# Mutating a nanobody against a DUF424 family protein

How does a binder cover aromatic and aliphatic side chains while also satisfying the polar groups among them? This site on the DUF424 family protein from Fervidicoccus fontis poses that problem: its strands and helices display tyrosine, phenylalanine and isoleucine alongside backbone groups and charges.

Target sequence: MECKGFSLKVFYNERRKFVLVCDFELLGKKFVEGHYILDVSREYYEGECANEEEVAVQIKDADYVSLIGDQSVKLGINEGLVHKDAIVKVQGVPFAIFINTLT

Starting nanobody: QVQLVESGGGLVRPGGSLRLSCAASGSISIIFLMGWYRQAPGKQRELVARIDISGRTDYADSVKGRFTISRDNAKNAVYLQMNSLKPEDTAVYYCNAETQNRPGGDYWGQGTQVTVSS

Predicted starting complex, target first:
Amino acid sequence: MECKGFSLKVFYNERRKFVLVCDFELLGKKFVEGHYILDVSREYYEGECANEEEVAVQIKDADYVSLIGDQSVKLGINEGLVHKDAIVKVQGVPFAIFINTLT
Amino acid sequence: QVQLVESGGGLVRPGGSLRLSCAASGSISIIFLMGWYRQAPGKQRELVARIDISGRTDYADSVKGRFTISRDNAKNAVYLQMNSLKPEDTAVYYCNAETQNRPGGDYWGQGTQVTVSS
């Protein structure tokens, strides 16, 4: 079945909750611009197919959120996790990160 | 593979200052988070300061107001300005980096000794 939503991966490292989200169609792709490399490796980013509501639930209490792609970053903005000034683009693909304890 | 090289450690008197530097080479992916941890003999390694690619920071309570972290994204370098140093700041200081393509996986430097003593 084709996933029309997000890849959602949740894991814990040293008691921190990590949530990795990317637009599903970006899985396995790599983007390069200058010395920036945005690598959407399946090893790290391939999770379960999820819709917007399922992603929103998981990012709400996460210590670390990684968002790759237009829809994923937009969701992070809409949930108040991502400031537009913190978005990095590589070949037009946006990437953003939220870390709970940073100011 | 990312390699981290620390510099700037040394011996300093209480109340003195040191500036630590760490440069990353061999970039594989965007380094979204860089920081400094320290470990004194017989103690657990602890966070000192960290800074993300956008300049947002996190400091241990014990160093707030005395230490300032900064980064140069073009050089993939991170700096720790340490002022008003105290004997309890004595430790090996480690540079740390987390890359976009290896979330939760860390790269570590070999460490640089900071000793605060008369």
């Amino acid at each position: 079945m084709e996933c029309k939503g997000f890849s959602l991966k949740v894991f814990y490292n040293e008691r921190r909750k990590f949530v990795l989200v990317c637009d599903f169609e970006l899985l396995g792709k790599k983007f390069v611009e200058g010395h920036y490399i945005l690598d959407v490796s399946r090893e790290y980013y391939e999770g379960e197919c999820a819709n917007e509501e399922e992603v929103a639930v998981q990012i709400k209490d996460a210590d670390y959120v990684s968002l790759i792609g237009d829809q994923s970053v937009k969701l992070g903005i809409n949930e108040g996790l991502v400031h537009k000034d913190a978005i990095v683009k590589v070949q037009g693909v946006p990437f953003a990160i939220f870390i709970n304890t940073l100011t | 593979q990312v390699q981290l090289v620390e510099s700037g450690g040394g011996l300093v008197r209480p109340g003195g200052s040191l500036r630590l530097s760490c440069a990353a080479s061999g970039s594989i992916s965007i380094i979204f988070l860089m920081g400094w941890y320290r470990q004194a003999p017989g103690k657990q390694r602890e966070l000192v300061a960290r800074i993300d690619i956008s300049g947002r920071t996190d400091y241990a309570d014990s160093v707030k107001g005395r230490f300032t972290i900064s980064r140069d994204n073009a050089k993939n370098a991170v700096y720790l300005q340490m002022n008003s140093l105290k004997p309890e700041d004595t430790a090996v200081y480690y540079c740390n980096a987390e890359t976009q393509n290896r979330p939760g996986g860390d790269y570590w430097g070999q460490g640089t000794q900071v000793t605060v003593s008369s």

Every structure and binding effect here is computed, not measured. Numbering is sequential along each chain, with no antibody scheme applied. Mutations are always in the binder, and each candidate is made from and compared with the reference, the best design so far.

## S to W at position 29, F to Y at 32, P to V at 103

Applied to the starting design, these mutations are predicted to disfavor binding. In the binder, S29 hydrogen-bonds to the backbone of target I37, F32 rests on target Y64, I97 and I99, and P103 nestles among target L20, Y44, Y45 and Y64. The candidate has no reliable pose, so its contacts cannot single out a cause.

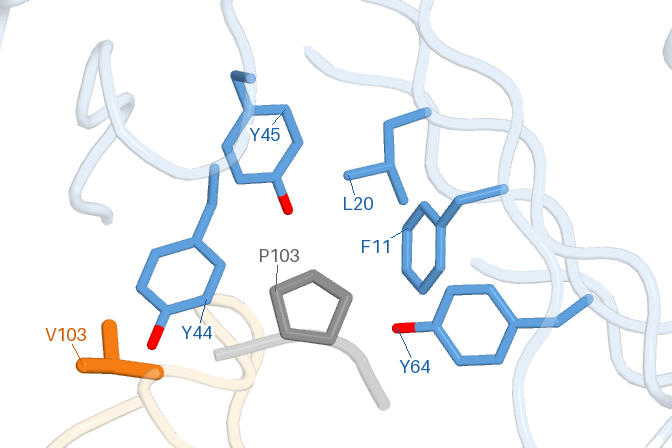
P to V at 103, overlaid on the reference pose near target L20, Y44, Y45 and Y64, with the old side chain gray, the new orange and target residues blue. Throughout, dashed lines are the polar contacts of just the one model drawn; the description keeps to bonds found in a majority of the models.

## L to P at position 33, I to L at 53, N to M at 101

The predicted effect is much weaker binding. The original residues touch target I99, V88 and D39, respectively, but the candidate cannot be placed with confidence. Proline removes a backbone NH and may distort CDR1, although the other mutations could matter as much.

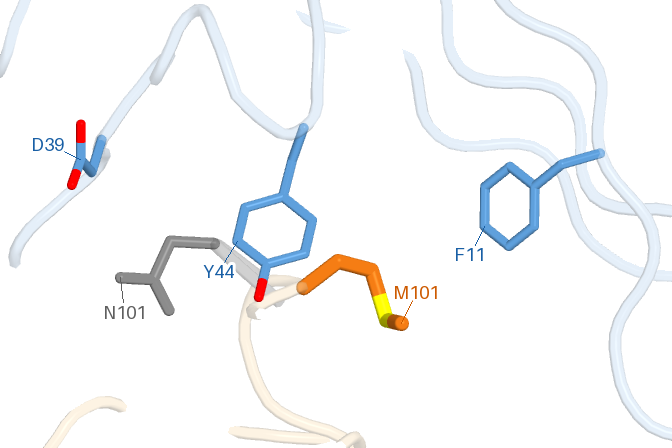
N to M at 101, overlaid on the reference pose near target D39 and Y44.

## I to M at position 30, R to H at 102, P to N at 103

With these mutations, affinity is expected to decrease. Binder I30 lies against target Y36 and F95, while binder R102 and P103 share target Y44. No dependable pose emerges. One possibility is that polar asparagine suits proline's aromatic surroundings poorly.

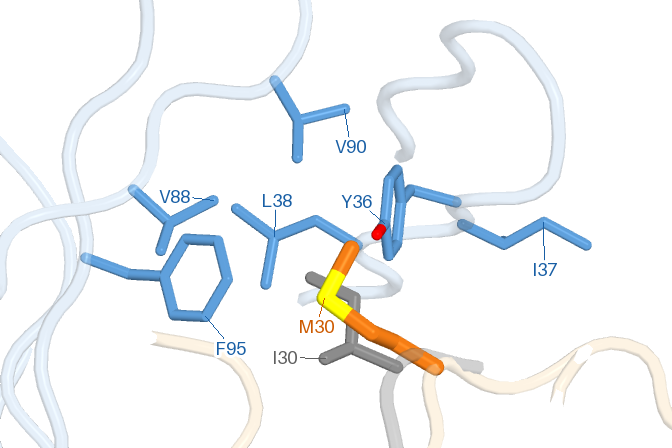
I to M at 30, near target Y36, I37 and F95.

## R to D at position 50, D to L at 58, P to W at 103

This combination is predicted to disfavor binding strongly. Binder R50 hydrogen-bonds to target T101 but sits near the like-charged target R16, and binder D58 only grazes the target. Reversing the charge at 50 looks reasonable, yet the candidate's placement is uncertain. Tryptophan may be too large for proline's niche, masking any benefit.

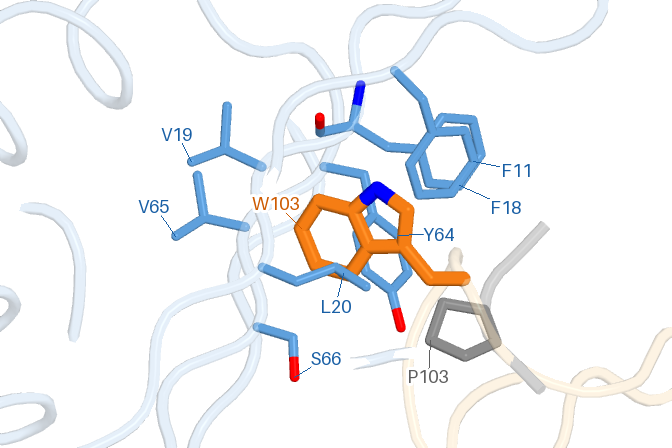
P to W at 103, overlaid on the reference pose near target F11, F18, L20 and Y64.

## F to Y at position 32, I to P at 53, Q to R at 100

The expected effect is that binding gets much weaker. Binder Q100 lies on target L38 and F95 and hydrogen-bonds to target Y45 and the backbone of target D39. Arginine is longer and lacks the amide's acceptor oxygen, so it may fit badly. Without a trustworthy pose, the added hydroxyl at 32 and the proline in CDR2 remain suspects too.

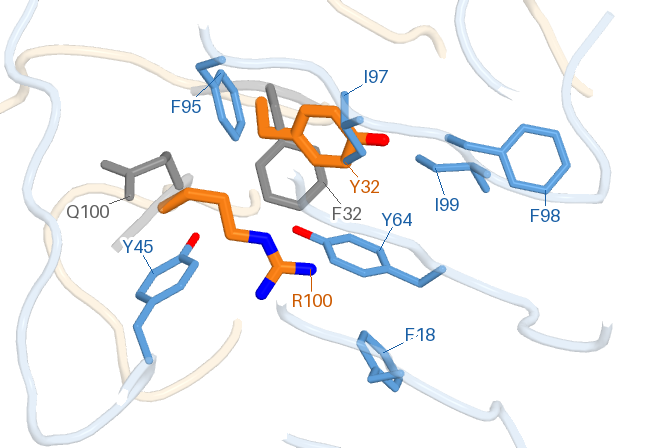
Q to R at 100 and F to Y at 32, overlaid on the reference pose near target Y45, Y64, F95 and I97.

## G to R at position 104

With this mutation alone, predicted affinity falls sharply. Binder G104 hydrogen-bonds through its backbone to target N13, and the candidate finds no convincing pose. Arginine has the same backbone groups, so we infer that the loop needs glycine's small size or flexibility.

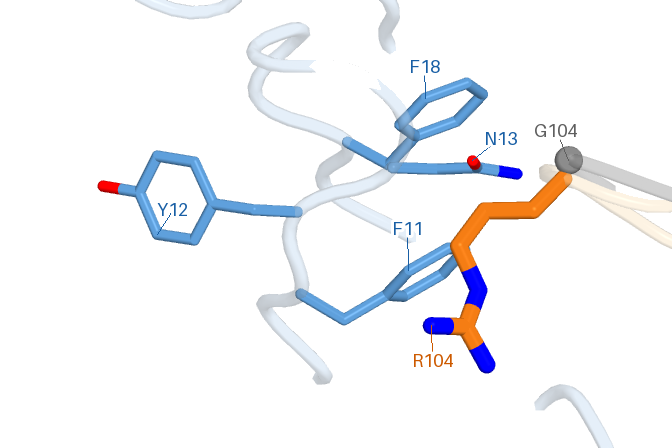
G to R at 104, overlaid on the reference pose near target F11, N13 and F18.

## S to D at position 29, T to P at 57, P to Q at 103

Applied to the reference, these mutations are expected to strongly disfavor binding. Binder S29 and T57 form hydrogen bonds with target I37 and T103, respectively. The new arrangement is unresolved, but proline cannot donate a backbone hydrogen bond, and glutamine would put a polar group in a largely hydrophobic niche.

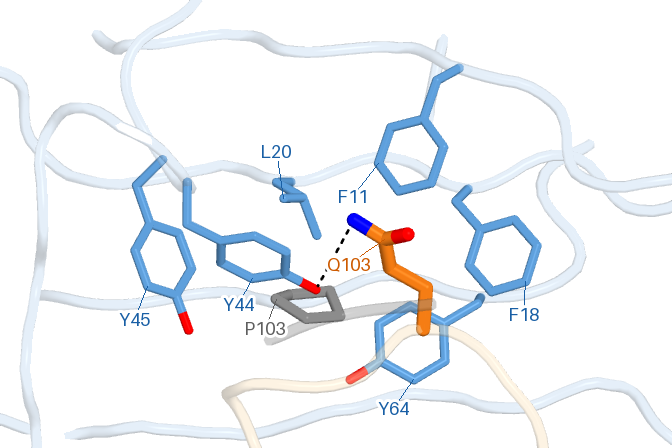
P to Q at 103, near target L20, Y44, Y45 and Y64.

## N to L at position 101

The computed effect is weaker binding. Binder N101 sits against target D39, whereas the leucine candidate has no well-defined pose. The sizes are similar, which suggests that a polar amide is a better neighbor for that carboxylate than a hydrocarbon.

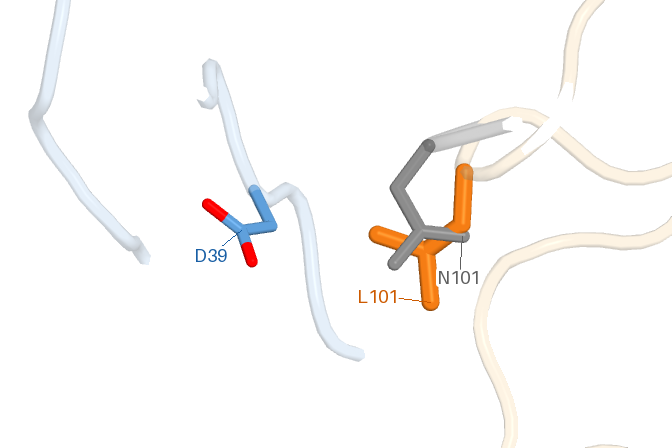
N to L at 101, beside target D39.

## L to T at position 33, D to E at 58, P to V at 103

Here affinity is predicted to drop steeply. Threonine offers less hydrophobic surface than the leucine touching target I99, and valine lacks proline's backbone constraint. Again no pose is reliable. Every candidate replacing binder P103 has fared worse, though always with other mutations present.

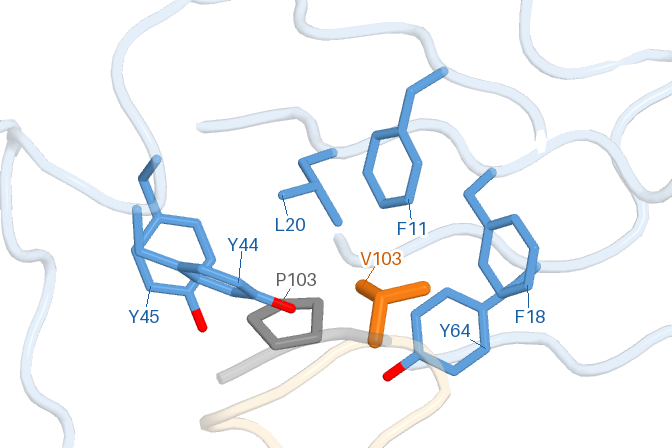
P to V at 103, near target L20, Y44, Y45 and Y64.

## S to F at position 54, R to S at 56, D to N at 58

Together, these CDR2 mutations are predicted to be roughly binding-neutral. Binder F54 extends serine's contact with target A86 to target I87 and V88. Meanwhile, binder positions 56 and 58 disengage, and binder T57 loses a hydrogen bond to target T103. Gains and losses may cancel, or this edge may contribute little.

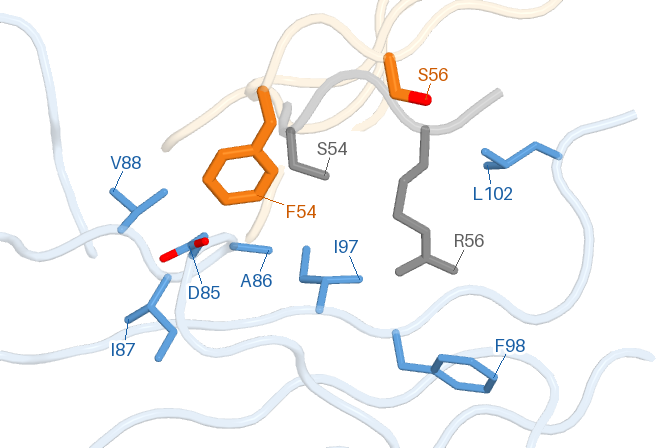
S to F at 54 and R to S at 56, near target A86, I87, V88 and L102.

## D to R at position 52

The expected effect is binding that is neither clearly stronger nor weaker. Aspartate leans on target L102, while arginine merely brushes target I99 and T101. Binder R50 no longer lies near target R16, but binder T57 loses a hydrogen bond. Neither charge at 52 finds a salt-bridge partner, which may explain the indifference.

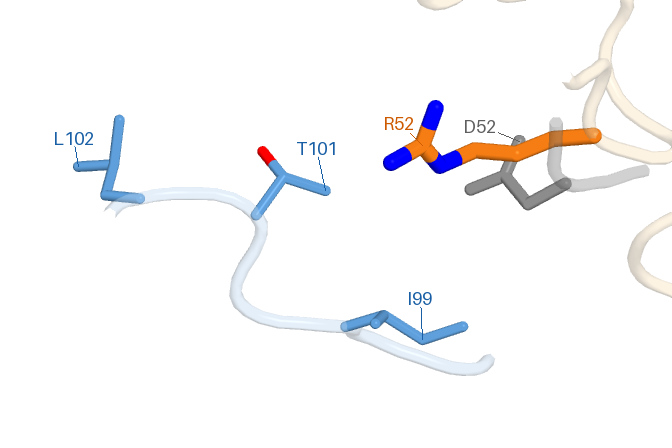
D to R at 52, near target I99, T101 and L102.

## E to R at position 98, T to I at 99, N to S at 101

With these CDR3 mutations, affinity is expected to decrease greatly. Binder E98 forms a salt bridge with target R16, so arginine could turn attraction into repulsion. Binder T99 has no lasting contact, and serine shortens the residue beside target D39. The candidate's pose is too uncertain to separate these effects.

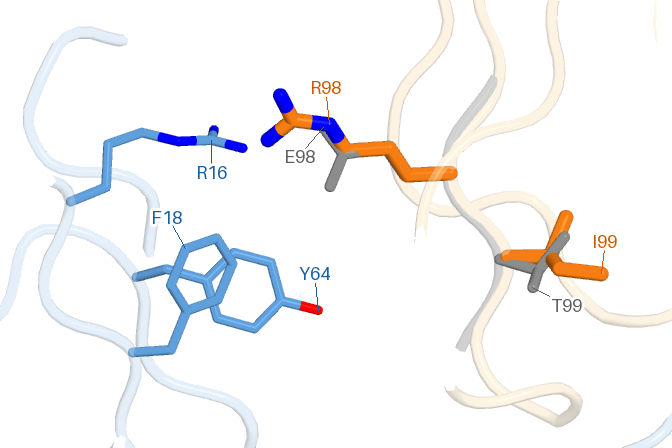
E to R at 98 and T to I at 99, overlaid on the reference pose near target R16, F18 and Y64.

## T to I at position 57

This mutation is modelled as about binding-neutral. Threonine's backbone hydrogen bonds with target T103 disappear, and isoleucine makes no persistent contact. That attachment to the target's C-terminus therefore seems dispensable.

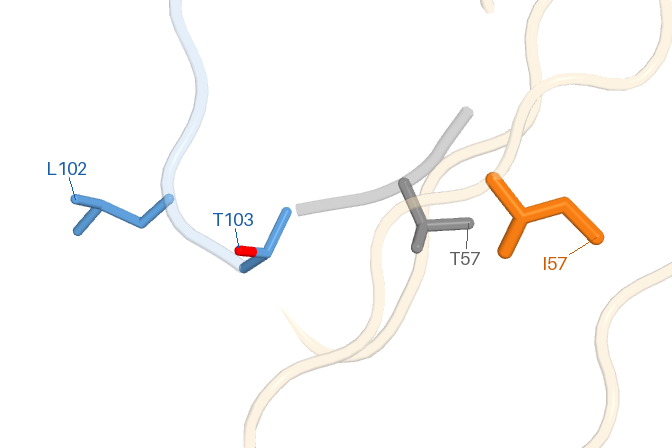
T to I at 57, near target L102 and T103.

## G to L at position 105

The predicted effect is stronger binding. Glycine has no stable contact, and leucine only skims target Y44, too lightly to explain the gain well. It may instead restrict CDR3 to a useful shape. This mutation is carried forward into the new reference.

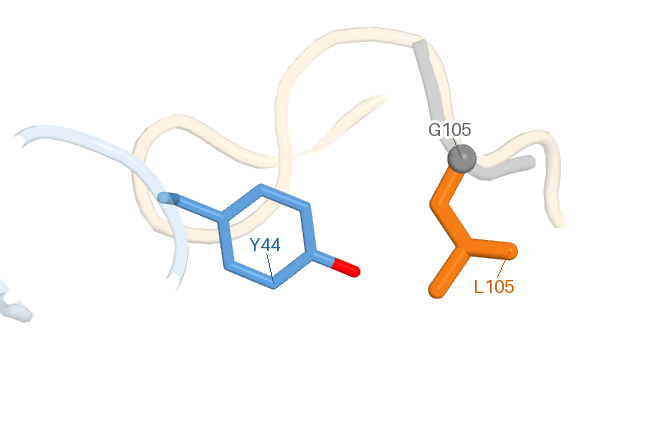
G to L at 105, beside target Y44.

## I to L at position 30, R to S at 56, T to E at 99

With this set, computed affinity falls far below that of the new reference. There, binder I30 covers target Y36 and F95, while binder R56 touches target T103 and hydrogen-bonds to the backbone of target I97. The candidate lacks a credible pose. Serine may be too short to keep that bond, which was absent from the reference when an earlier candidate tolerated S56.

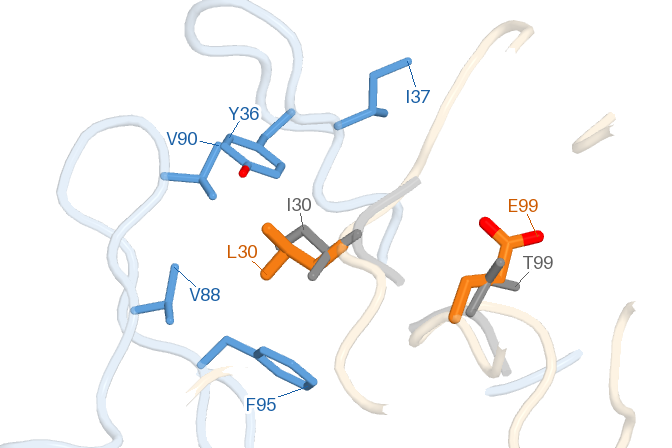
I to L at 30 and T to E at 99, with target Y36, I37 and F95.

## I to V at position 30, R to L at 102, D to E at 106

Applied to the reference, these mutations are expected to disfavor binding heavily. Valine offers less surface to target Y36 and F95, and leucine removes the charged group from the residue on target Y44. Binder D106 makes no regular contact. With the pose undetermined, the cause stays open.

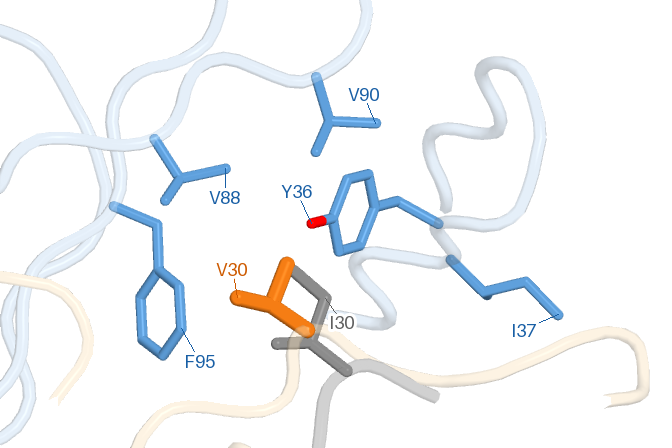
I to V at 30, near target Y36, I37 and F95.

## R to N at position 102

The predicted effect is that binding gets weaker. Asparagine keeps arginine's contact with target Y44 and even adds a hydrogen bond to it, so the contacts do not explain the loss. Arginine's reach or charge may matter.

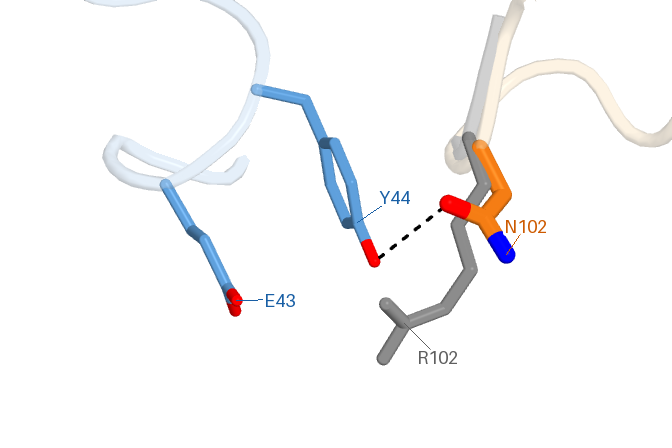
R to N at 102, near target E43 and Y44.

## R to F at position 102

With phenylalanine here, affinity is expected to decrease. The ring still meets target Y44, but binder D58, N101 and P103 lose their contacts with target L102, D39 and L20, respectively. The interface seems to shift, and neither this ring nor the short amide appears to substitute for a long, flexible cation.

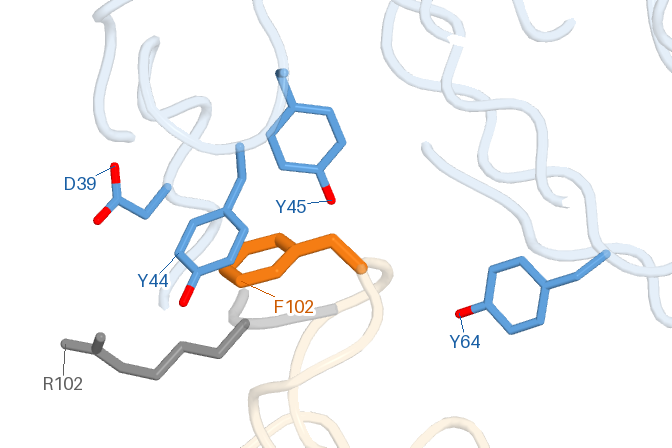
R to F at 102, with the old binder overlaid on the new pose near target D39, Y44, Y45 and Y64.

## I to L at position 30, D to F at 52, T to E at 99

Applied to the reference, these mutations are predicted to favor binding strongly. Binder L30 retains the contacts with target Y36 and F95 and gains a backbone hydrogen bond with target I37. Binder F52 rests on target I97, whereas aspartate touched target L102. Binder E99 makes no consistent contact. The framework joins in too: binder L47 meets target L102, and binder N73 touches and hydrogen-bonds to target Y36.

An aromatic ring plausibly suits this hydrophobic strand better than either charge tried at 52. Still, phenylalanine is never tested alone, so it cannot take sole credit. L30 and E99 also appear in a much poorer candidate, which suggests that context matters. All three mutations are kept.

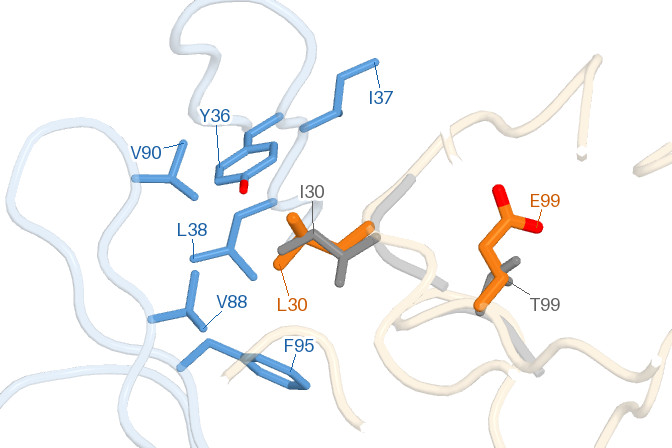
I to L at 30 and T to E at 99, with target Y36, I37, L38 and F95.

## What this target wants from a binder

The last candidate is the best overall, with a confidently modelled interface and far stronger predicted binding than the start. It carries I to L at position 30, D to F at 52, T to E at 99 and G to L at 105.

Final nanobody: QVQLVESGGGLVRPGGSLRLSCAASGSISLIFLMGWYRQAPGKQRELVARIFISGRTDYADSVKGRFTISRDNAKNAVYLQMNSLKPEDTAVYYCNAEEQNRPGLDYWGQGTQVTVSS

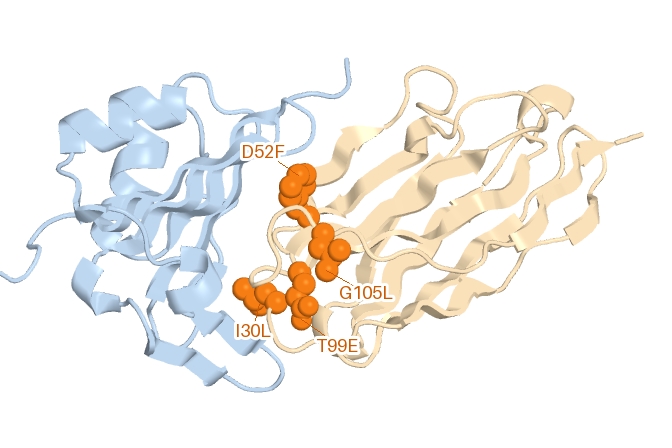
The final complex, with the target pale blue, the binder pale orange and side chains that differ from the start as orange spheres.

The predictions favor hydrophobic coverage of the target's strands. Binder L30 covers target Y36 and F95, binder F32 spans target Y64, F95, I97 and I99, and binder F52 adds to the cover on target I97.

In CDR3, they favor keeping the binder's Q100, N101, R102, P103 and G104. The amides hydrogen-bond around target D39, S41 and Y45, arginine engages target Y44, and compact proline fits among target L20, Y44 and Y64. Leucine is preferred to glycine at binder position 105, while the CDR2 edge around 54 and 57 appears more permissive.

Single mutations argue against leucine at binder position 101, asparagine or phenylalanine at 102, and arginine at 104. Replacing binder Q100 or P103, reversing the charge of binder E98, or introducing prolines into CDR1 or CDR2 also looks unfavorable in the predictions, although that evidence comes only from combined mutations.